# Fitting an antibody to a Bacillaceae DUF4176 protein

How can one binding surface satisfy charges, exposed backbone and hydrophobic side chains all at once? This site on a DUF4176 domain-containing protein from Bacillaceae mixes all three across its loops and strands. The binder is an antibody Fv, with each chain numbered sequentially. Every structure and outcome here is a computer's prediction, not a laboratory measurement.

Target: MKKYLPIGSVVLLKGGEKRIMIYGRQQKELRSDKIWNYIACLYPEGNLSEDYMYLFNQDQIERVYFVGF

Starting antibody: VH: DVQLQQSGAELVRPGASVKLSCKASGYTYPNYRIHWVKQTPVHGLEWIGAIRILTGRTAYSQKFKGKATKTADKSSSTAYMELRSLTSEDSAVYYCTISSILSTRLDYWGQGTLVTVSS VL: DIVMTQSPKSMSMSVGERVTLSCKASENIDSYVSWYQQKPEQSPKLLIYGASKRHTGVPDRFTGSGSATDFTLTLSSVQAEDLADYYCGQGDRFPYTFGAGTKLELK

Folding the sequences together gives this model.
Amino acid sequence: MKKYLPIGSVVLLKGGEKRIMIYGRQQKELRSDKIWNYIACLYPEGNLSEDYMYLFNQDQIERVYFVGF
Amino acid sequence: DVQLQQSGAELVRPGASVKLSCKASGYTYPNYRIHWVKQTPVHGLEWIGAIRILTGRTAYSQKFKGKATKTADKSSSTAYMELRSLTSEDSAVYYCTISSILSTRLDYWGQGTLVTVSS
Amino acid sequence: DIVMTQSPKSMSMSVGERVTLSCKASENIDSYVSWYQQKPEQSPKLLIYGASKRHTGVPDRFTGSGSATDFTLTLSSVQAEDLADYYCGQGDRFPYTFGAGTKLELK
């Protein structure tokens, strides 16, 4: 059984400095067949605009600050 | 070894357009931005904007909206910036520089492209 | 836009001296400041990020500190190869902005 982090989890990505909160899983990239494990926004700022939407996979996570419910 | 290879110097006339390129290689973070920075003696370093290589999404400094257009070719890891309606104020060295998508630092810089606008 | 104010504008030093450069932000930017070195005829090079973290290959004599609005770059013992312009820049929010720079010269 694959175990993904729940929506609401707060993480740091490899090479990143700002925290993000997962708000979706198994997201398809527009105009592509690629499926991403997660989509996230900045924490605590939230989804300020499309410029602040982040697609990434499990192997890019460096640290988990909070596991959602 | 991270490399940002920029296109060569440009000597152009006022009113023309120029398209600069920046090819990235060796960067370890797959989700990254290419930023463009203008340098002049008068204004120092000025951030023009950035493009996310994977999605093509852009951000611009308000000062450069309408002047600069950024595009990217993710298959070749190349970012482009077109400067339009050139004036003498656009004469500068233009750098591309790279960051991971969620960093706040500009990790590596290209060698710069000198653009000279003269009549 | 966030204004980054650097001081001094220039500084003349002897090899081996301790140097402290100042950078002040017009708004709280947490620790999202970077320091860049630019030698004549060269592009900028990242030295310090996150206020205090050294980038790969940067010698231990470079130390960054500060938070919120007040930041410093310290060279514990200046070498001849350190003579350059030094810029701070904030990466907290777009547009990214830079200080006017500090020129470090040999006395």
């Amino acid at each position: 059984m694959k175990k993904y982090l729940p929506i609401g989890s707060v993480v740091l990505l490899k090479g990143g400095e700002k925290r993000i909160m997962i708000y979706g899983r198994q997201q398809k990239e527009l105009r592509s067949d690629k499926i991403w494990n997660y989509i996230a926004c900045l924490y605590p700022e939230g989804n300020l605009s499309e410029d602040y939407m982040y697609l990434f996979n499990q192997d890019q996570i460096e640290r988990v600050y909070f596991v959602g419910f | 070894d991270v490399q940002l290879q920029q296109s060569g110097a440009e000597l152009v006339r006022p009113g023309a357009s120029v398209k600069l390129s920046c090819k990235a290689s060796g960067y370890t973070y797959p989700n990254y931005r290419i930023h463009w920075v203008k340098q002049t003696p008068v204004h120092g370093l000025e951030w023009i904007g950035a493009i996310r290589i994977l999605t093509g999404r852009t951000a611009y400094s308000q000062k450069f909206k309408g002047k600069a257009t950024k595009t990217a070719d993710k298959s070749s890891s190349t970012a482009y910036m077109e400067l339009r309606s050139l004036t003498s104020e656009d004469s500068a060295v233009y750098y591309c520089t790279i960051s991971s998508i969620l960093s706040t630092r500009l990790d590596y810089w290209g060698q710069g492209t000198l653009v000279t606008v003269s009549s | 836009d966030i204004v980054m104010t650097q001081s001094p504008k220039s500084m003349s030093m002897s090899v081996g001296e301790r140097v402290t450069l100042s950078c002040k932000a017009s708004e709280n930017i947490d620790s999202y400041v970077s320091w860049y070195q630019q030698k004549p005829e060269q592009s900028p090079k990242l030295l310090i990020y996150g206020a205090s973290k050294r980038h790969t290959g940067v010698p231990d004599r470079f130390t960054g500190s500060g938070s919120a609005t007040d930041f410093t770059l310290t060279l514990s013992s200046v070498q001849a190869e350190d003579l350059a312009d030094y810029y701070c820049g904030q990466g907290d929010r777009f547009p990214y902005t830079f200080g006017a720079g500090t020129k470090l010269e040999l006395k």

Each candidate is built on and compared with the reference, the best design so far.

## Heavy-chain Ser103→Asn

Problem: What does a longer polar side chain do in CDR-H3?

Solution: Ser103→Asn leaves predicted affinity about level, and the reference stays. Serine only grazes the target, whereas asparagine lies against target Glu17 and hydrogen-bonds to the backbone there and at Gly15. But the pose shifts, and heavy-chain Ser100 and Leu102 each give up backbone bonding, so gains and losses may cancel.

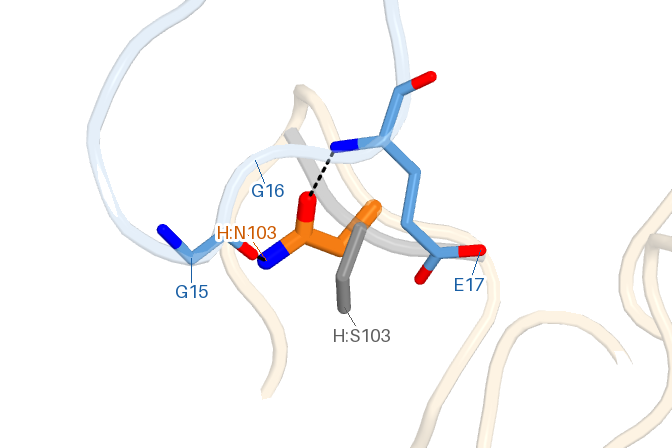
Heavy-chain Ser103→Asn beside target Gly15, Gly16 and Glu17, with the old side chain gray, the new one orange and the target blue. In every panel, a dashed line is a polar contact in that particular model; a bond that most other predictions lack is treated as absent in the text.

## Heavy-chain Pro30→Thr and light-chain Lys53→Arg

Problem: How does this pair in CDR-H1 and CDR-L2 fare?

Solution: Predicted affinity rises, and both substitutions enter the reference. Proline merely brushes target Gln60, and neither new residue keeps a steady contact. Elsewhere, heavy-chain Ser100 settles against target Gly15 and the light-chain Phe94 backbone bonds to target Tyr52, while heavy-chain Arg105 loses a backbone bond. The benefit may be indirect, and neither substitution can claim it alone.

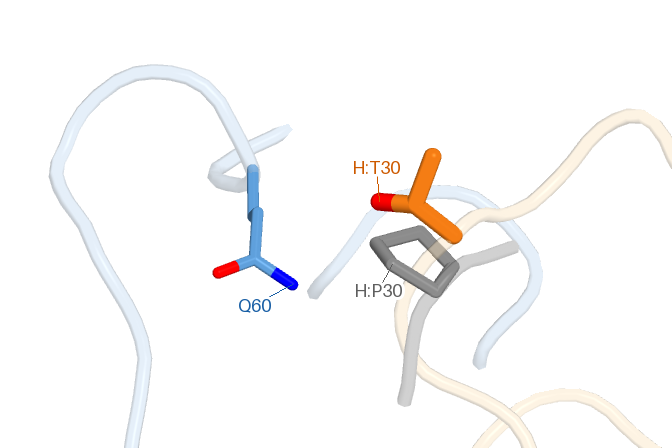
Heavy-chain Pro30→Thr near target Gln60.

## Heavy-chain Arg33→Lys and Leu102→His, light-chain Asp92→Ala

Problem: What follows from changing CDR-H1, CDR-H3 and CDR-L3 together?

Solution: Predicted affinity falls sharply, and no reliable pose emerges. In the reference, Arg33 hardly meets the target, but Leu102 nestles against target Leu13, Ile20 and Tyr54, and Asp92 forms a salt bridge with target Lys18. A polar ring in that hydrophobic patch and the missing charge are both plausible costs.

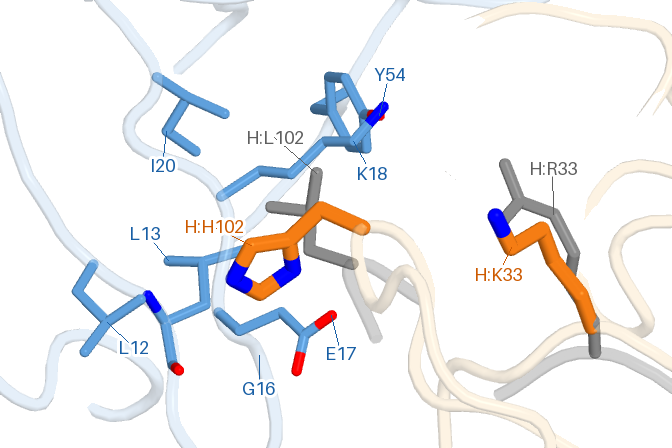
Heavy-chain Leu102→His and Arg33→Lys, with target Leu13, Ile20 and Tyr54 among the residues drawn.

## Heavy-chain Tyr29→Ser and Ser100→Thr, light-chain Tyr32→Phe

Problem: What happens when CDR-H1, CDR-H3 and CDR-L1 receive these substitutions?

Solution: Predicted affinity falls. Tyr29 rests on target Lys14 and Gly15, a contact that serine gives up. Thr100 bonds to the target backbone at Gly15 instead of Lys14, and Phe32 touches target Glu17 as well as Lys18. The lost ring at position 29 is the likeliest cause, though it is not isolated here.

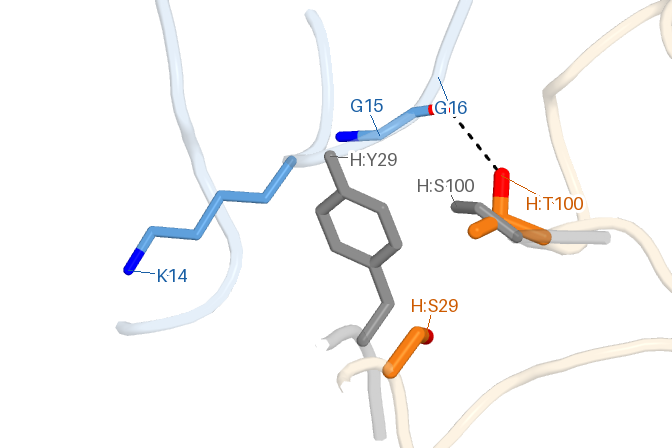
Heavy-chain Ser100→Thr and Tyr29→Ser beside target Lys14, Gly15 and Gly16.

## Heavy-chain Leu102→Val

Problem: How does a shorter hydrophobic side chain fare in CDR-H3?

Solution: With Leu102→Val, predicted affinity falls. Valine keeps the backbone pairing with target Glu17 and Lys18 and still touches Tyr54, but no longer reaches Leu13 or Ile20. The pose shifts, bringing heavy-chain Thr30 onto target Trp36 while heavy-chain Tyr29 leaves its loop contacts. In this setting, valine seems to underfill the patch.

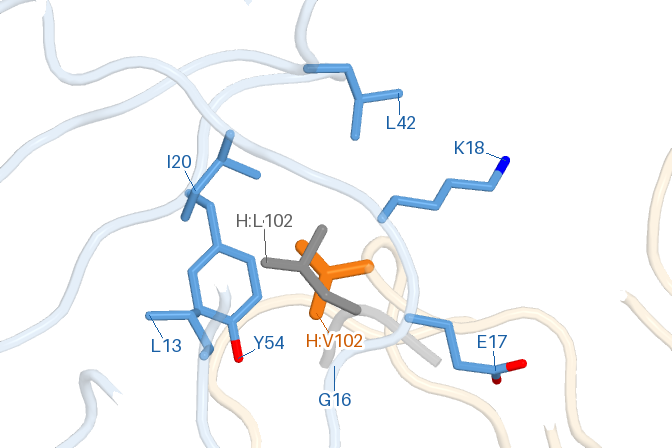
Heavy-chain Leu102→Val among target Leu13, Ile20, Leu42 and Tyr54.

## Heavy-chain Leu102→Val and Arg105→His

Problem: What if a second CDR-H3 substitution accompanies the valine?

Solution: Predicted affinity falls steeply, leaving no trustworthy pose. Arg105 normally forms a salt bridge with target Glu17, which a shorter, mostly neutral histidine would struggle to replace. Valine alone costs less, suggesting that histidine adds to the damage.

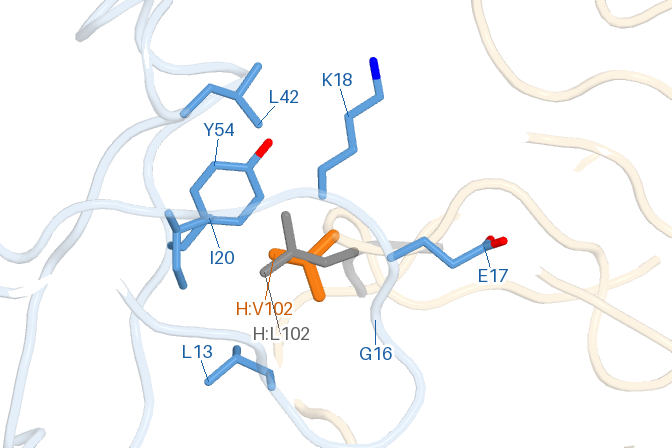
Heavy-chain Leu102→Val near target Glu17, Lys18, Ile20 and Tyr54.

## Heavy-chain Thr104→Asp, light-chain Tyr49→Arg and Asp92→Asn

Problem: What comes of rearranging charges across CDR-H3, the framework and CDR-L3?

Solution: The result is a large fall in predicted affinity, with no dependable pose. Thr104 hydrogen-bonds to target Glu17, so aspartate would put like charges together. Asn92 cannot keep the salt bridge to target Lys18, and Arg49 replaces a tyrosine that only skims Glu17. Their separate effects are unresolved.

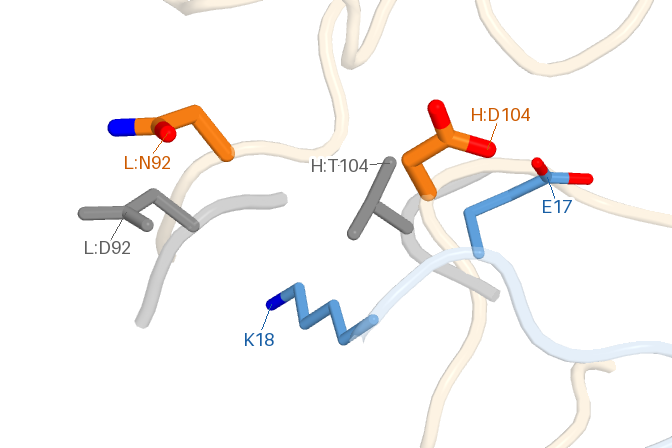
Heavy-chain Thr104→Asp and light-chain Asp92→Asn beside target Glu17 and Lys18.

## Heavy-chain Tyr29→Leu and light-chain Gly91→Lys

Problem: How does the interface respond to this pair in CDR-H1 and CDR-L3?

Solution: Predicted affinity falls a long way, and the pose becomes uncertain. Leucine removes the ring lying on target Lys14 and Gly15. Gly91 sits at the edge of target Lys18, where a lysine could bring both crowding and repulsion.

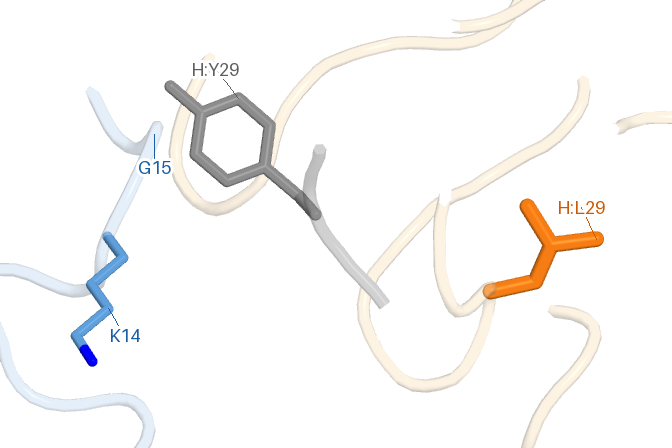
Heavy-chain Tyr29→Leu, laid onto the earlier design's pose, near target Lys14 and Gly15.

## Heavy-chain Tyr29→Ala

Problem: What does trimming this CDR-H1 side chain to a methyl group do?

Solution: Predicted affinity falls with Tyr29→Ala, and the candidate cannot be placed reliably. Alanine is probably too short to cover target Lys14 and Gly15, which suggests that this reference's pose relies on the ring.

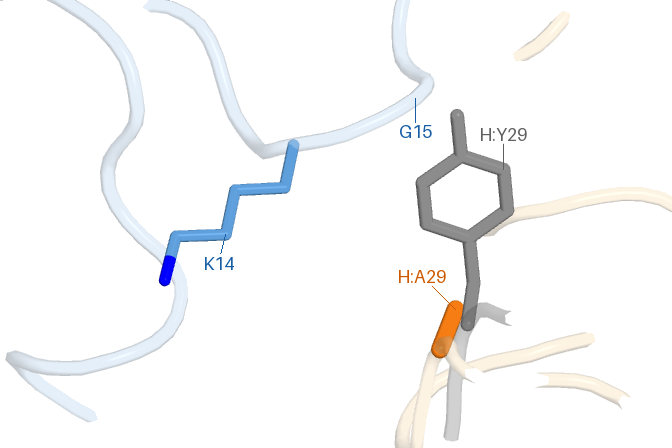
Heavy-chain Tyr29→Ala beside target Lys14 and Gly15.

## Heavy-chain Arg52→Lys

Problem: Are these positive residues interchangeable in CDR-H2?

Solution: Arg52→Lys makes predicted affinity fall. Arginine hydrogen-bonds to the backbone of target Asp51 and Met53 and leans on Tyr54, while lysine only rests against Asp51. In this pose, charge alone apparently cannot replace the broad guanidinium group.

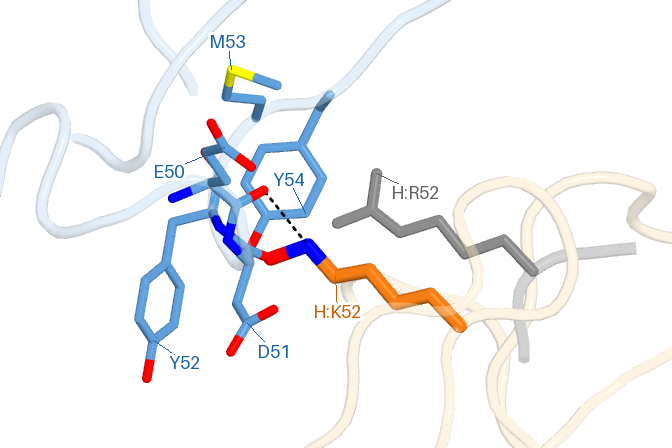
Heavy-chain Arg52→Lys beside target Asp51, Met53 and Tyr54.

## Heavy-chain Leu102→Met

Problem: What does a longer, more flexible side chain do at this CDR-H3 position?

Solution: Predicted affinity falls for Leu102→Met. Methionine retains leucine's contacts and adds packing on target Lys18, so the contacts do not explain the result. Ordering a flexible side chain may carry a cost.

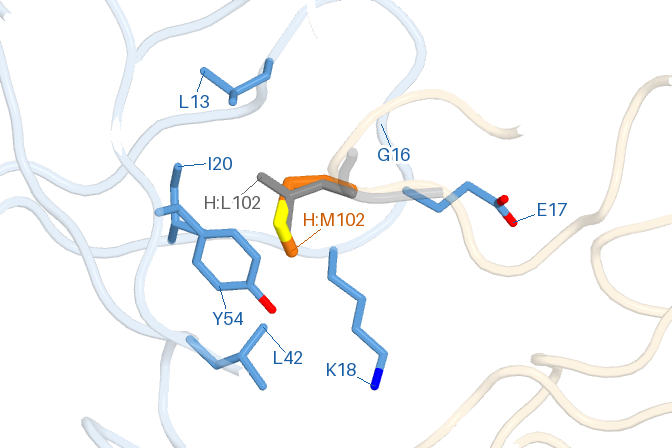
Heavy-chain Leu102→Met among target Leu13, Lys18, Ile20 and Tyr54.

## Heavy-chain Ser100→Arg and Arg105→His

Problem: Can arginine move from one CDR-H3 position to another?

Solution: Predicted affinity falls heavily, and no convincing pose remains. Ser100 fits against target Gly15 and bonds to the Lys14 backbone, where arginine may be too bulky. His105 again removes the positive partner of target Glu17.

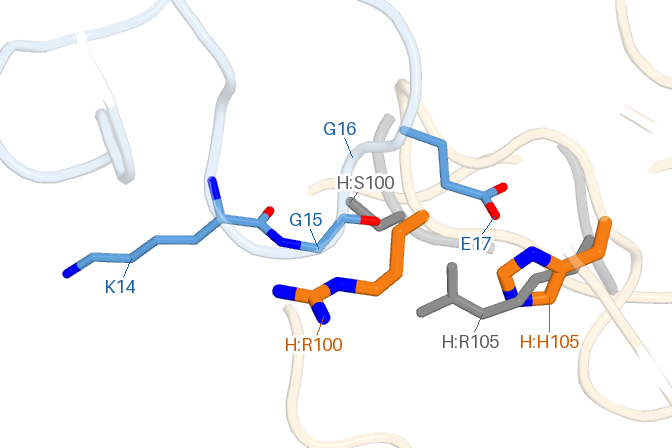
Heavy-chain Ser100→Arg and Arg105→His along target Lys14, Gly15, Gly16 and Glu17.

## Heavy-chain Arg52→Leu, Leu54→Arg and Leu102→Val

Problem: What happens when CDR-H2 and CDR-H3 change together?

Solution: Predicted affinity rises, and all three substitutions join the reference. Leu52 trades arginine's backbone bonds for packing on target Asp51. Position 54 leaves target Trp36, and its new arginine forms a salt bridge with Glu29 and lies along Glu50 and Met53. Val102 keeps its backbone pairing and now reaches target Ile20 as well as Tyr54.

The pose shifts too: heavy-chain Tyr29 moves from target Lys14 and Gly15 to Tyr54, and heavy-chain Thr30 meets target Trp36 and Leu55. Since valine alone is unfavorable, the gain seems to depend on the CDR-H2 changes, alone or in concert with it.

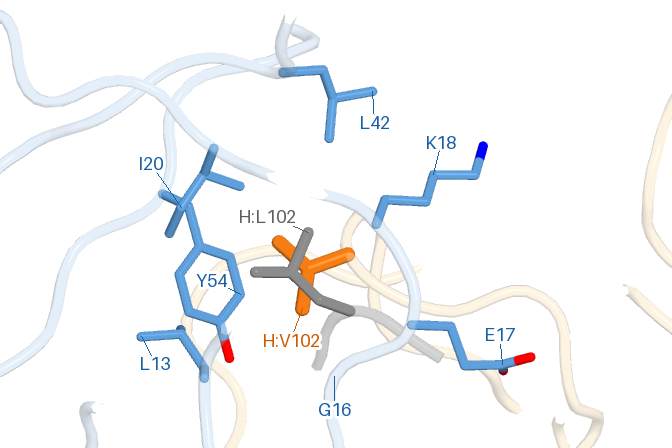
Heavy-chain Leu102→Val with target Glu17, Lys18, Ile20 and Tyr54.

## Heavy-chain Thr104→Asp

Problem: What does this CDR-H3 substitution do by itself?

Solution: Thr104→Asp brings a large fall in predicted affinity. Aspartate gains a salt bridge with target Lys18 and keeps the backbone bond to Glu17, but threonine's side-chain bond to Glu17 disappears. Heavy-chain Val102 also slips off target Ile20. Repulsion from Glu17 probably outweighs the new bridge.

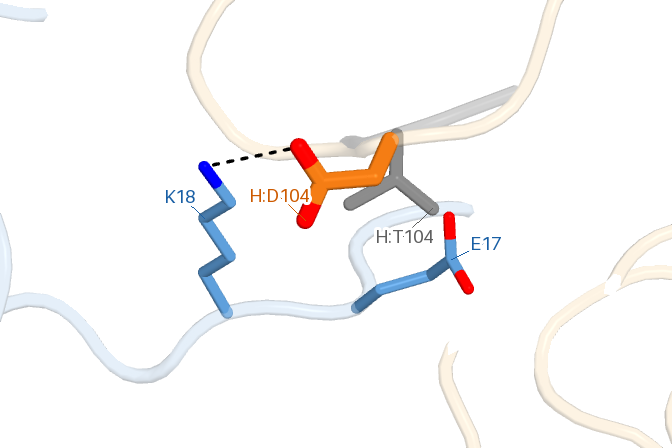
Heavy-chain Thr104→Asp beside target Glu17 and Lys18.

## Heavy-chain Tyr29→Ala

Problem: How does this CDR-H1 substitution fare in the current reference?

Solution: This time predicted affinity rises, and Ala29 is kept. Both tyrosine and alanine touch target Tyr54, so the contacts offer no clear explanation. With the ring already away from target Lys14 and Gly15, a smaller residue may simply fit more easily.

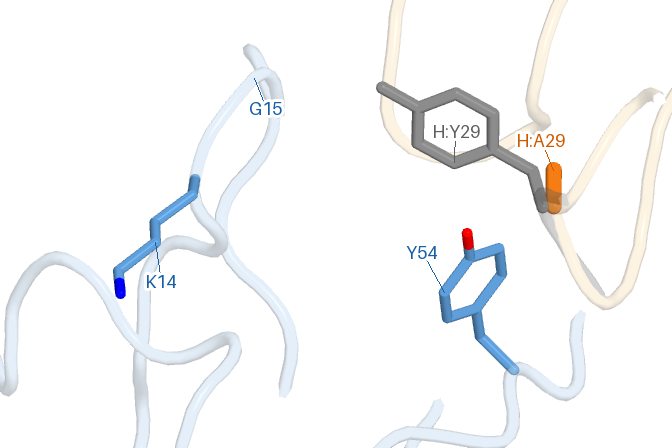
Heavy-chain Tyr29→Ala with target Lys14, Gly15 and Tyr54.

## What this target wants

The best design carries heavy-chain Tyr29→Ala, Pro30→Thr, Arg52→Leu, Leu54→Arg and Leu102→Val, plus light-chain Lys53→Arg. Its predicted affinity is far above the start's, though the modelled interface is only moderately certain.

Final antibody: VH: DVQLQQSGAELVRPGASVKLSCKASGYTATNYRIHWVKQTPVHGLEWIGAILIRTGRTAYSQKFKGKATKTADKSSSTAYMELRSLTSEDSAVYYCTISSIVSTRLDYWGQGTLVTVSS VL: DIVMTQSPKSMSMSVGERVTLSCKASENIDSYVSWYQQKPEQSPKLLIYGASRRHTGVPDRFTGSGSATDFTLTLSSVQAEDLADYYCGQGDRFPYTFGAGTKLELK

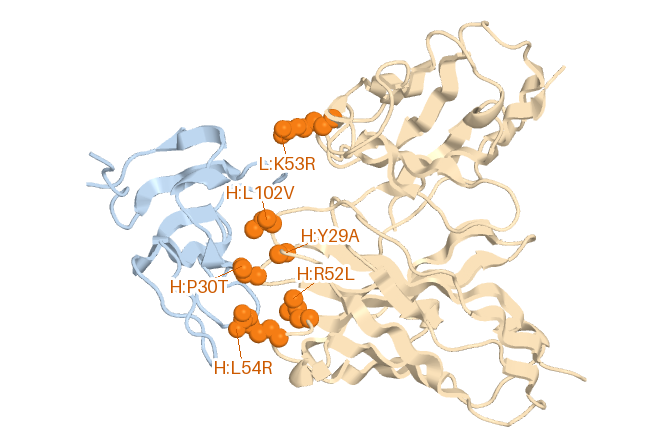
The final complex, with the target pale blue, the binder pale orange and side chains that differ from the start as orange spheres.

The predictions favor a CDR-H3 that grips target Glu17 through heavy-chain Ser103, a neutral hydrogen-bonding Thr104 and a positive Arg105. Heavy-chain position 102 pairs with the target backbone at Glu17 and Lys18, and suits a branched hydrophobic residue against Ile20 and Tyr54: leucine in the earlier pose, valine in the final one.

Nearby, the predictions favor a small heavy-chain residue 29 on target Tyr54 once the pose has shifted, with polar Thr30 and Asn31 bonding to the target backbone. Heavy-chain Leu52 and Arg54 rest on target Asp51 and Met53 respectively, and Arg54's bridge to Glu29 does not persist. Salt bridges instead join heavy-chain Arg57 to target Asp51 and light-chain Arg53 to target Glu62.

The clearest thing to avoid is an acid at heavy-chain 104. Losing heavy-chain Arg105 or light-chain Asp92, or adding bulky positive residues at heavy-chain 100 or light-chain 91, also looks unfavorable, though only combinations test these. At heavy-chain 29 and 102, the favored size depends on the rest of the interface.